User: What surface of the target, an anti-sigma factor antagonist from Bacteroidota, does this nanobody cover?

Target: MDFKIDKLDGFMVVKVLKEKLDTNIAPNLKSEIVLLSGNGEKNILLDLSQCNYCDSSGLSSILVANRLCKNADGVFIISGLQPAVERLIAVSQLDTVLNIAPDVEDGIQMMRQSIGEK

Starting nanobody: QVQLVESGGALVQPGGSLRLSCAASGFTVRLAFMRWYRQAPGKEREWVATISPGKGLTAYEDSVKGRFTISRDDARNTVYLQMNSLKPEDTAVYYCAKIDRGPGGRGIVSSWGQGTQVTVSS

Folding the sequences together gives this model.
């Protein structure tokens, strides 16, 4: 089991259950996000709290998820970044593209704020 | 050396407004998670608002939603808390905090400011 997917009020929480978001699971994450998007889910919170590693395949899956939500006029937030993954995102300057919460709890509140402001 | 210096606290009447400032040095505010906390006399320090790096997503504690706005000025490396419709219950020392990620992706306070007193009284 690579992911846990929960529906909250108005958005989906997708938790990666593996420690490495890499070539082994990144295509599966893309497929899950595409499926959710095709079912009309446009607001997604990605929980990476169990991940201590992410490579270019993992970043690609994150960016696809962000694009799908943005194109649907929805919100994509990533949360629970461990230090190594956070440094990769910060060095790559992806904070200008991605919505990042400091932890999952803030991520849920930020999602609710973003949805409610519409 | 990370430093956070709050200012703008004052005595104000109920219904009034204040803007708090948190001048930061030793890091780039645009790249950090920043929070405001407050501590009323005899109470625990409590979360008020968060702003994320980059695009600046925000979140607020329920009792301040619609009245308080967290923002930042990247050119001045400063975080603000605009407080409108102030109530006596908002009386507290307000603290600016820098948030880092710890084990398990938890947000932890890595630096606190000294605090600035806000008093709402008629």
């Amino acid at each position: 089991m690579d992911f846990k997917i929960d529906k909250l009020d108005g958005f989906m929480v997708v938790k990666v259950l593996k420690e490495k978001l890499d070539t082994n699971i990144a295509p599966n994450l893309k497929s899950e996000i595409v499926l959710l998007s095709g079912n009309g889910e446009k607001n997604i919170l990605l929980d990476l709290s169990q991940c201590n590693y992410c490579d270019s395949s993992g970043l690609s899956s994150i960016l696809v998820a962000n694009r799908l939500c943005k194109n649907a006029d929805g919100v994509f937030i990533i949360s629970g970044l461990q230090p190594a993954v956070e440094r990769l995102i910060a060095v790559s300057q992806l904070d200008t593209v991605l919505n990042i919460a400091p932890d999952v709890e803030d991520g849920i509140q930020m999602m609710r704020q973003s949805i409610g402001e519409k | 050396q990370v430093q956070l210096v709050e200012s703008g606290g004052a005595l104000v009447q109920p219904g009034g407004s204040l803007r708090l400032s948190c001048a930061a040095s030793g890091f780039t505010v645009r790249l950090a998670f920043m929070r405001w906390y407050r501590q009323a006399p005899g109470k625990e320090r409590e979360w008020v608002a968060t702003i994320s790096p980059g695009k600046g997503l925000t979140a607020y504690e329920d009792s301040v939603k619609g009245r308080f706005t967290i923002s930042r000025d990247d050119a001045r490396n400063t975080v603000y808390l605009q407080m409108n419709s102030l109530k006596p219950e908002d009386t507290a020392v307000y603290y600016c905090a820098k948030i880092d990620r710890g084990p398990g992706g938890r947000g932890i306070v890595s630096s606190w400011g000294q605090g600035t007193q806000v008093t709402v009284s008629s």

Model: It covers the loop from Leu98 to Asp103, the following helix from Asp106 to Ser114, and neighboring patches around Ile77, Leu81, Glu86 and Thr96. All structures here are predicted, and each verdict on binding is computed from the modelled interface, with nothing measured. Residues are numbered sequentially along each chain, without an antibody numbering scheme. Each candidate is compared with the parent sequence, the best design so far.

User: What happens with Arg101 to His and Gly102 to Leu in the binder's CDR3?

Model: This candidate comes out behind in the prediction. Arg101 forms a salt bridge with target Glu86 and hydrogen bonds to the backbone of target Leu81 and Ala101. The shorter histidine instead hydrogen bonds to Glu86 and the target's Pro102 backbone. Position 102 only grazes target Pro83 either way. Either mutation could be responsible, and neither is kept.

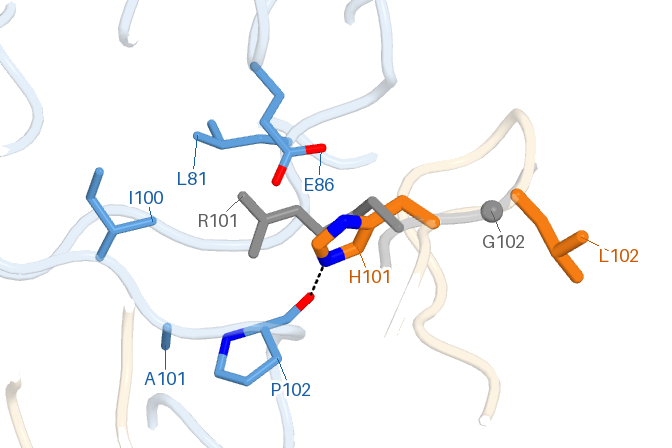
Arg101 to His and Gly102 to Leu, with old side chains gray, new ones orange, and target residues including Leu81, Glu86 and Pro102 blue. Each close-up shows one of several predicted models, with close polar atoms joined by dashes; the text counts only contacts that most of the models share.

User: What about Phe33 to Tyr in CDR1 with Gly105 to Leu in CDR3?

Model: The pair is computed to be strongly unfavorable. Phe33 rests against target Ile100, Ala101 and Pro102, while Gly105 skims the surface nearby. An added hydroxyl or a bulky leucine might crowd this area, but the candidate has no reliable placement to examine.

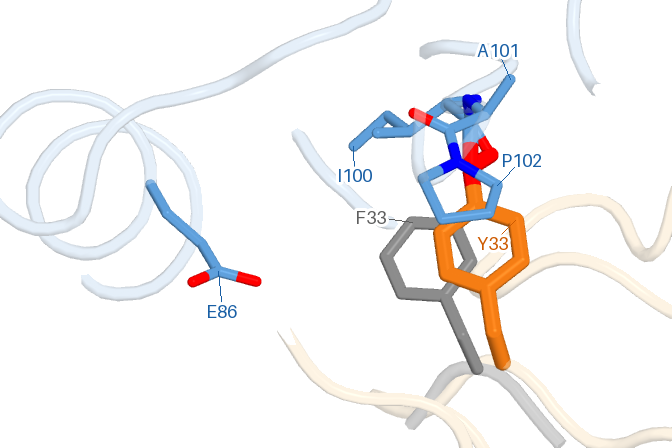
Phe33 to Tyr beside target Ile100, Ala101 and Pro102.

User: And Leu31 to Val in CDR1 with Leu57 to Tyr in CDR2?

Model: These are expected to reduce affinity sharply. Leu31 has no consistent target contact, whereas Leu57 nestles against target Ile77, Asn99 and Met110. Tyrosine may be too large for that mostly hydrophobic patch, though the new complex is too uncertain to confirm it.

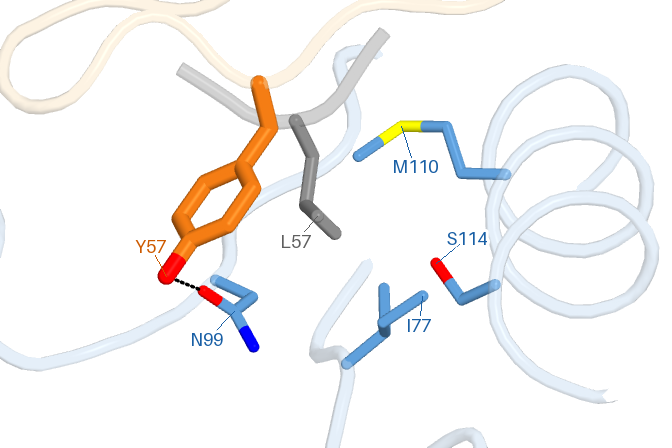
Leu57 to Tyr near target Ile77, Asn99 and Met110.

User: How does Arg101 to Thr fare alone?

Model: It comes out ahead in the prediction and becomes the parent sequence. Threonine gives up arginine's salt bridge and backbone hydrogen bonds, but sits against target Glu86 and hydrogen bonds to it. A compact side chain may be easier to accommodate than a long, flexible one, although the contacts alone do not explain the gain.

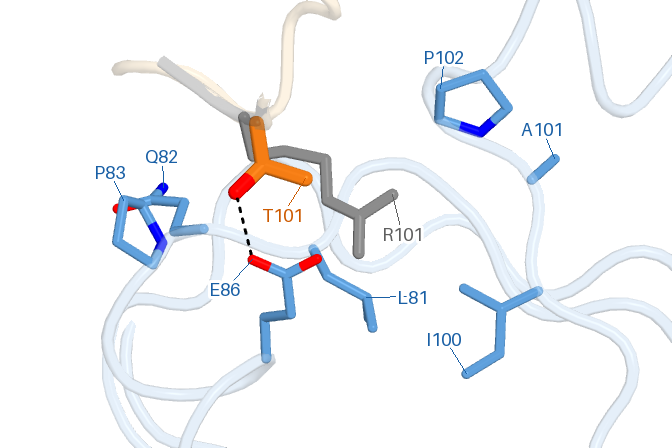
Arg101 to Thr with target Leu81, Glu86 and Pro102.

User: What of Arg30 to Lys and Arg35 to Ile in CDR1, plus Leu57 to Val?

Model: The prediction puts this candidate far behind, with no dependable binding arrangement. In the parent sequence, Arg30 only brushes target Thr96, but Arg35 forms salt bridges with target Asp103 and Asp106. Isoleucine cannot supply that charge, and valine has less reach than leucine toward target Ile77. Both losses plausibly matter.

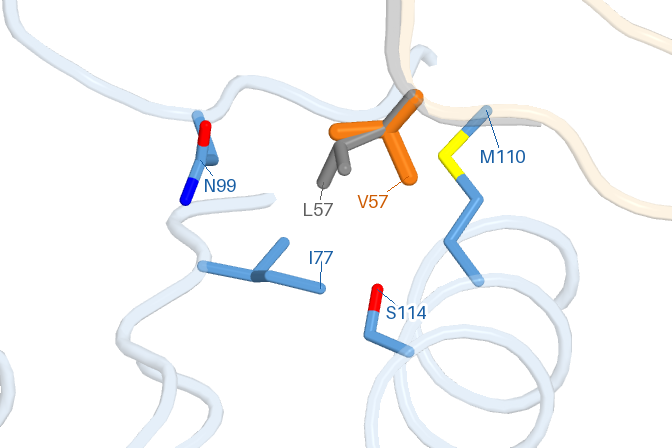
Leu57 to Val, overlaid on the parent's pose, near target Ile77, Asn99 and Met110.

User: How about Leu57 to Ile and Ala59 to Arg in CDR2, with Gly104 to Gln in CDR3?

Model: Together they are computed to be highly unfavorable. Ile57 still meets target Asn99 and Met110 but loses Ile77. Arg59 retains alanine's contacts with target Gln109 and Met110 and adds a salt bridge to Asp106, while position 104 stays peripheral.

Elsewhere, binder Arg35 loses its bridge to target Asp103, and binder Trp47 and Thr50 lose packing against the helix. Disturbing these contacts may outweigh the new ones, which include a bridge from binder Arg30 to target Asp95.

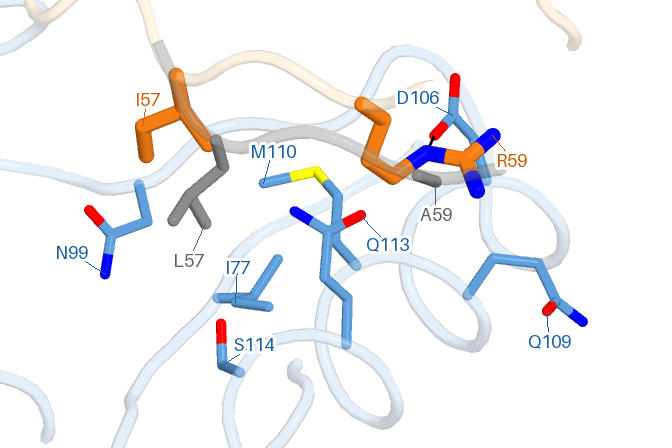
Ala59 to Arg and Leu57 to Ile with target Ile77, Asp106, Gln109 and Met110.

User: What follows from Gly54 to Ile in CDR2, with Thr101 to Phe and Arg106 to Ser in CDR3?

Model: This set is expected to enhance affinity, and all three carry forward. Where glycine hardly reaches target Asp95, Ile54 lies against both Asp95 and Thr96. Phe101 trades threonine's hydrogen bond for packing against target Leu81, Glu86, Ile100 and Pro102. Binder position 106 remains marginal. Broader packing may compensate for a lost hydrogen bond from binder Ser52 to the target's Ile100 backbone, but no single mutation can take the credit.

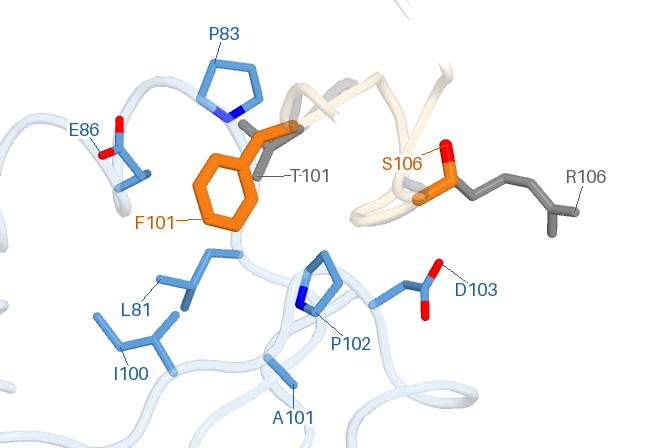
Thr101 to Phe and Arg106 to Ser near target Leu81, Glu86, Pro102 and Asp103.

User: What do Phe33 to Leu and Arg35 to Gly do?

Model: They come out far behind in the prediction, and the nanobody's position becomes uncertain. Leucine replaces the flat ring lying on target Ile100 to Pro102, and glycine removes the charge that pairs with target Asp103 and Asp106. Either could undermine the interface.

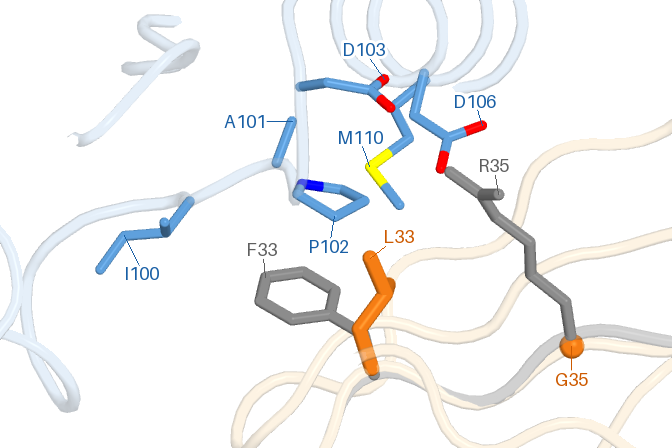
Phe33 to Leu and Arg35 to Gly, overlaid on the parent's pose, with target Pro102, Asp103 and Asp106.

User: And Lys55 to Asn in CDR2?

Model: Predicted affinity is essentially unchanged, so Lys55 stays. Lysine hydrogen bonds to the backbone of target Val97 and lies along Val97, Leu98 and Asn99. Asparagine hydrogen bonds to Asn99 instead, which may be an adequate substitute. Binder Ile54 and Phe101 lose some packing, while binder Lys65 gains a hydrogen bond to target Gln109.

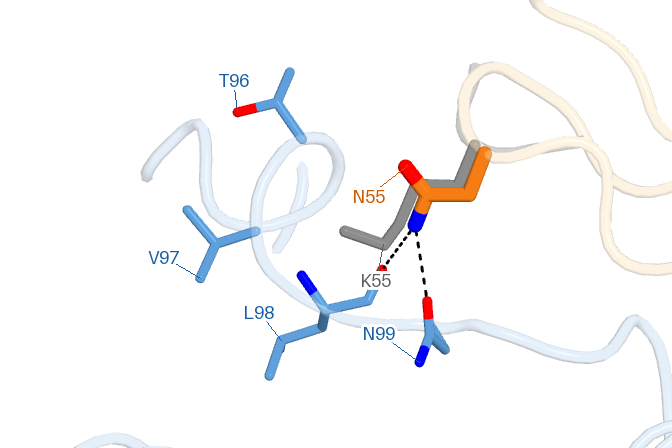
Lys55 to Asn beside target Val97, Leu98 and Asn99.

User: What about Lys55 to Val?

Model: Valine is computed to be unfavorable and is not kept. Its side chain cannot hydrogen bond and scarcely reaches target Asn99. Since lysine and asparagine fare alike, this position seems to need a polar group that reaches the loop more than it needs a positive charge.

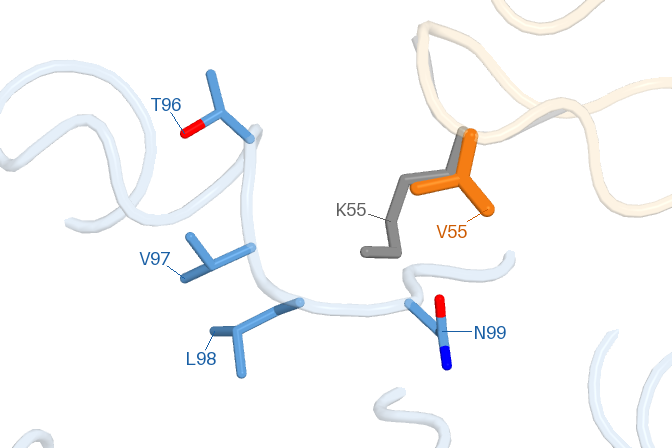
Lys55 to Val beside target Val97, Leu98 and Asn99.

User: How does Gly102 to Tyr in CDR3 compare?

Model: It is expected to reduce affinity greatly. Both residues only skim target Gln82 and Pro83, but their neighbors change. Despite some new contacts elsewhere, binder Phe101 loses target Ile100, and binder Gly107 loses its backbone hydrogen bond to target Asp103. Glycine may permit a loop shape that larger residues disturb, which would also fit the earlier candidate carrying Leu102.

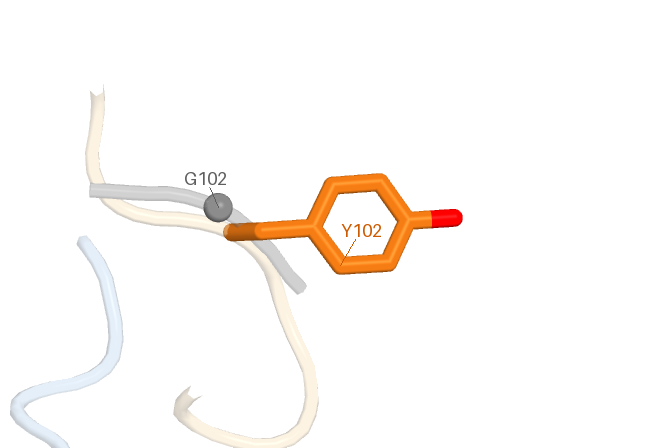
Gly102 to Tyr, with no target residue close enough to be drawn.

User: What happens with Pro53 to Ser in CDR2 and Ile108 to Val in CDR3?

Model: The pair is computed to be favorable and joins the parent sequence. Neither position makes steady contact with the target, before or after. However, binder Ser52 now meets target Met110, and binder Lys65 hydrogen bonds to target Gln109. An indirect effect on loop shape is possible, but the contacts leave the cause unclear.

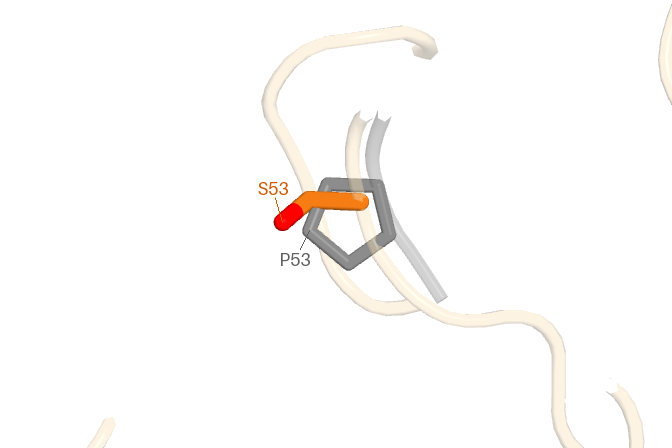
Pro53 to Ser, with no target residue near enough to be shown.

User: What if binder Phe101 goes back to Thr?

Model: The two come out about level in the prediction, and Phe101 stays. Threonine exchanges the ring's broad packing for a hydrogen bond and local contact with target Glu86. Either arrangement seems to serve, which suggests that phenylalanine is not the main source of the earlier gain.

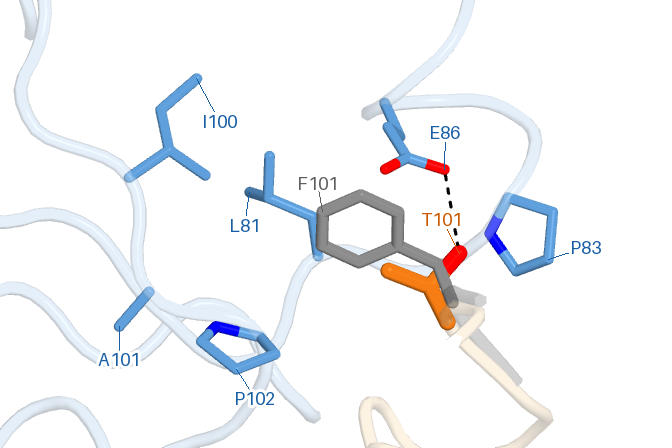
Phe101 to Thr with target Leu81, Glu86, Ile100 and Pro102.

User: And Ile99 to Val, Phe101 to Ser and Ser106 to Arg, all in CDR3?

Model: Affinity is expected to stay about the same, so the parent sequence stands. Ser101 loses the ring's packing but hydrogen bonds to target Glu86, much as threonine does. Binder positions 99 and 106 only brush the target around Pro102 in both versions, which may explain their tolerance.

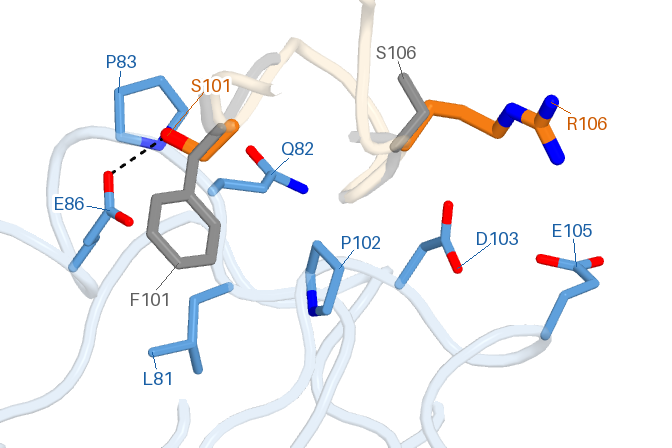
Phe101 to Ser and Ser106 to Arg near target Glu86, Pro102 and Asp103.

User: What about Phe33 to Met, Arg35 to Asn and Ala59 to Tyr?

Model: This candidate falls far behind in the prediction, with no trustworthy placement. Methionine lacks the ring that covers target Pro102, neutral asparagine cannot form salt bridges to the target's aspartates, and tyrosine adds bulk where alanine meets target Gln109 and Met110. Their contributions cannot be separated.

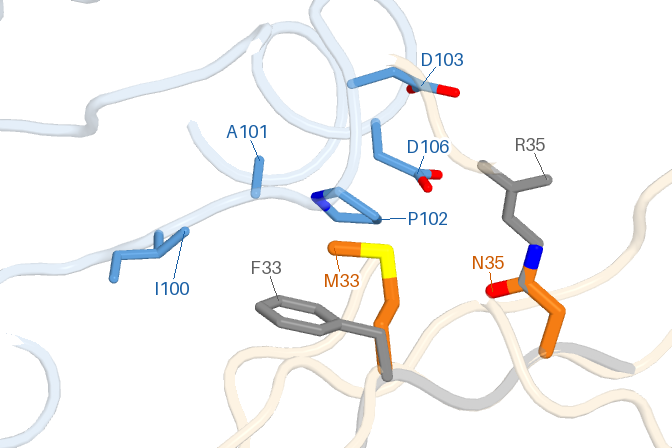
Phe33 to Met and Arg35 to Asn, overlaid on the parent's pose, with target Pro102, Asp103 and Asp106.

User: How do Phe33 to Leu, Ile54 to Leu and Gly104 to Pro fare?

Model: They are computed to be very unfavorable, and the new contacts cannot be read with confidence. The mutations remove the ring at binder position 33, reshape the side chain facing target Asp95 and Thr96, and restrict the CDR3 backbone. Any of these could contribute.

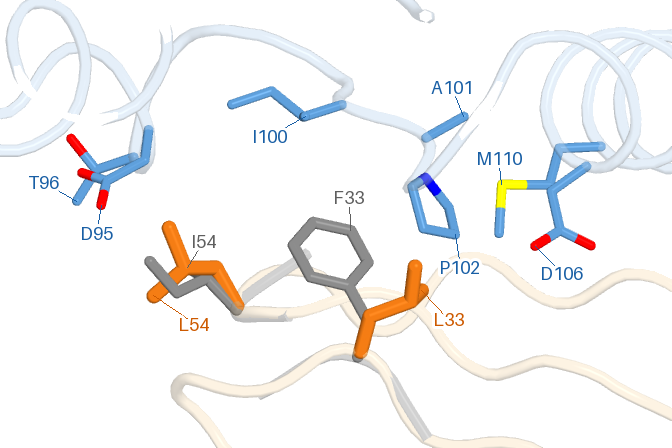
Ile54 to Leu and Phe33 to Leu, overlaid on the parent's pose, with target Asp95, Thr96, Ile100 and Pro102.

User: Which design is best overall?

Model: It is the one combining Pro53 to Ser, Gly54 to Ile, Arg101 to Phe, Arg106 to Ser and Ile108 to Val. It comes out far ahead of the start in the prediction, with a confidently modelled interface.

Final nanobody: QVQLVESGGALVQPGGSLRLSCAASGFTVRLAFMRWYRQAPGKEREWVATISSIKGLTAYEDSVKGRFTISRDDARNTVYLQMNSLKPEDTAVYYCAKIDFGPGGSGVVSSWGQGTQVTVSS

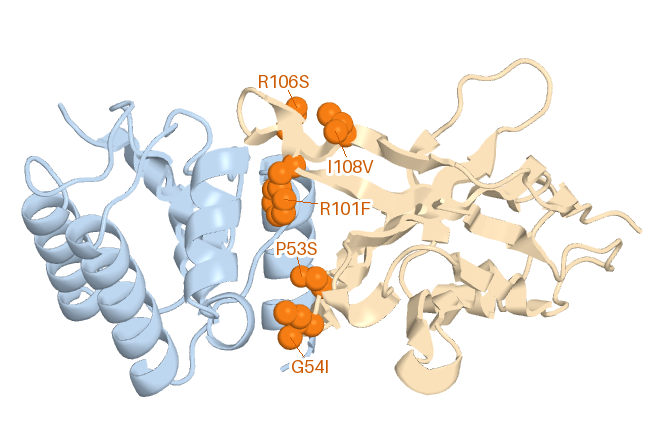
The whole final complex, with the target pale blue, the binder pale orange and side chains that differ from the start as orange spheres.

User: What does this target want from a binder?

Model: The predictions favor an aromatic Phe33 against target Ile100 to Pro102, a positive Arg35 paired with target Asp103 and Asp106, and a hydrophobic Leu57 against target Ile77 and Met110, with a small Ala59 alongside. Every candidate altering these falls far behind, although each carries several mutations.

Around that core, they favor a hydrogen-bonding side chain at binder position 55. Binder position 101 can either pack through phenylalanine or hydrogen bond to target Glu86 through threonine or serine. Ile54, against target Asp95 and Thr96, belongs to a favorable combination, as do binder Ser53 and Val108.

The predictions argue against valine at binder position 55, arginine at 101, bulk in place of Gly102, and adding salt bridges at the expense of the core contacts.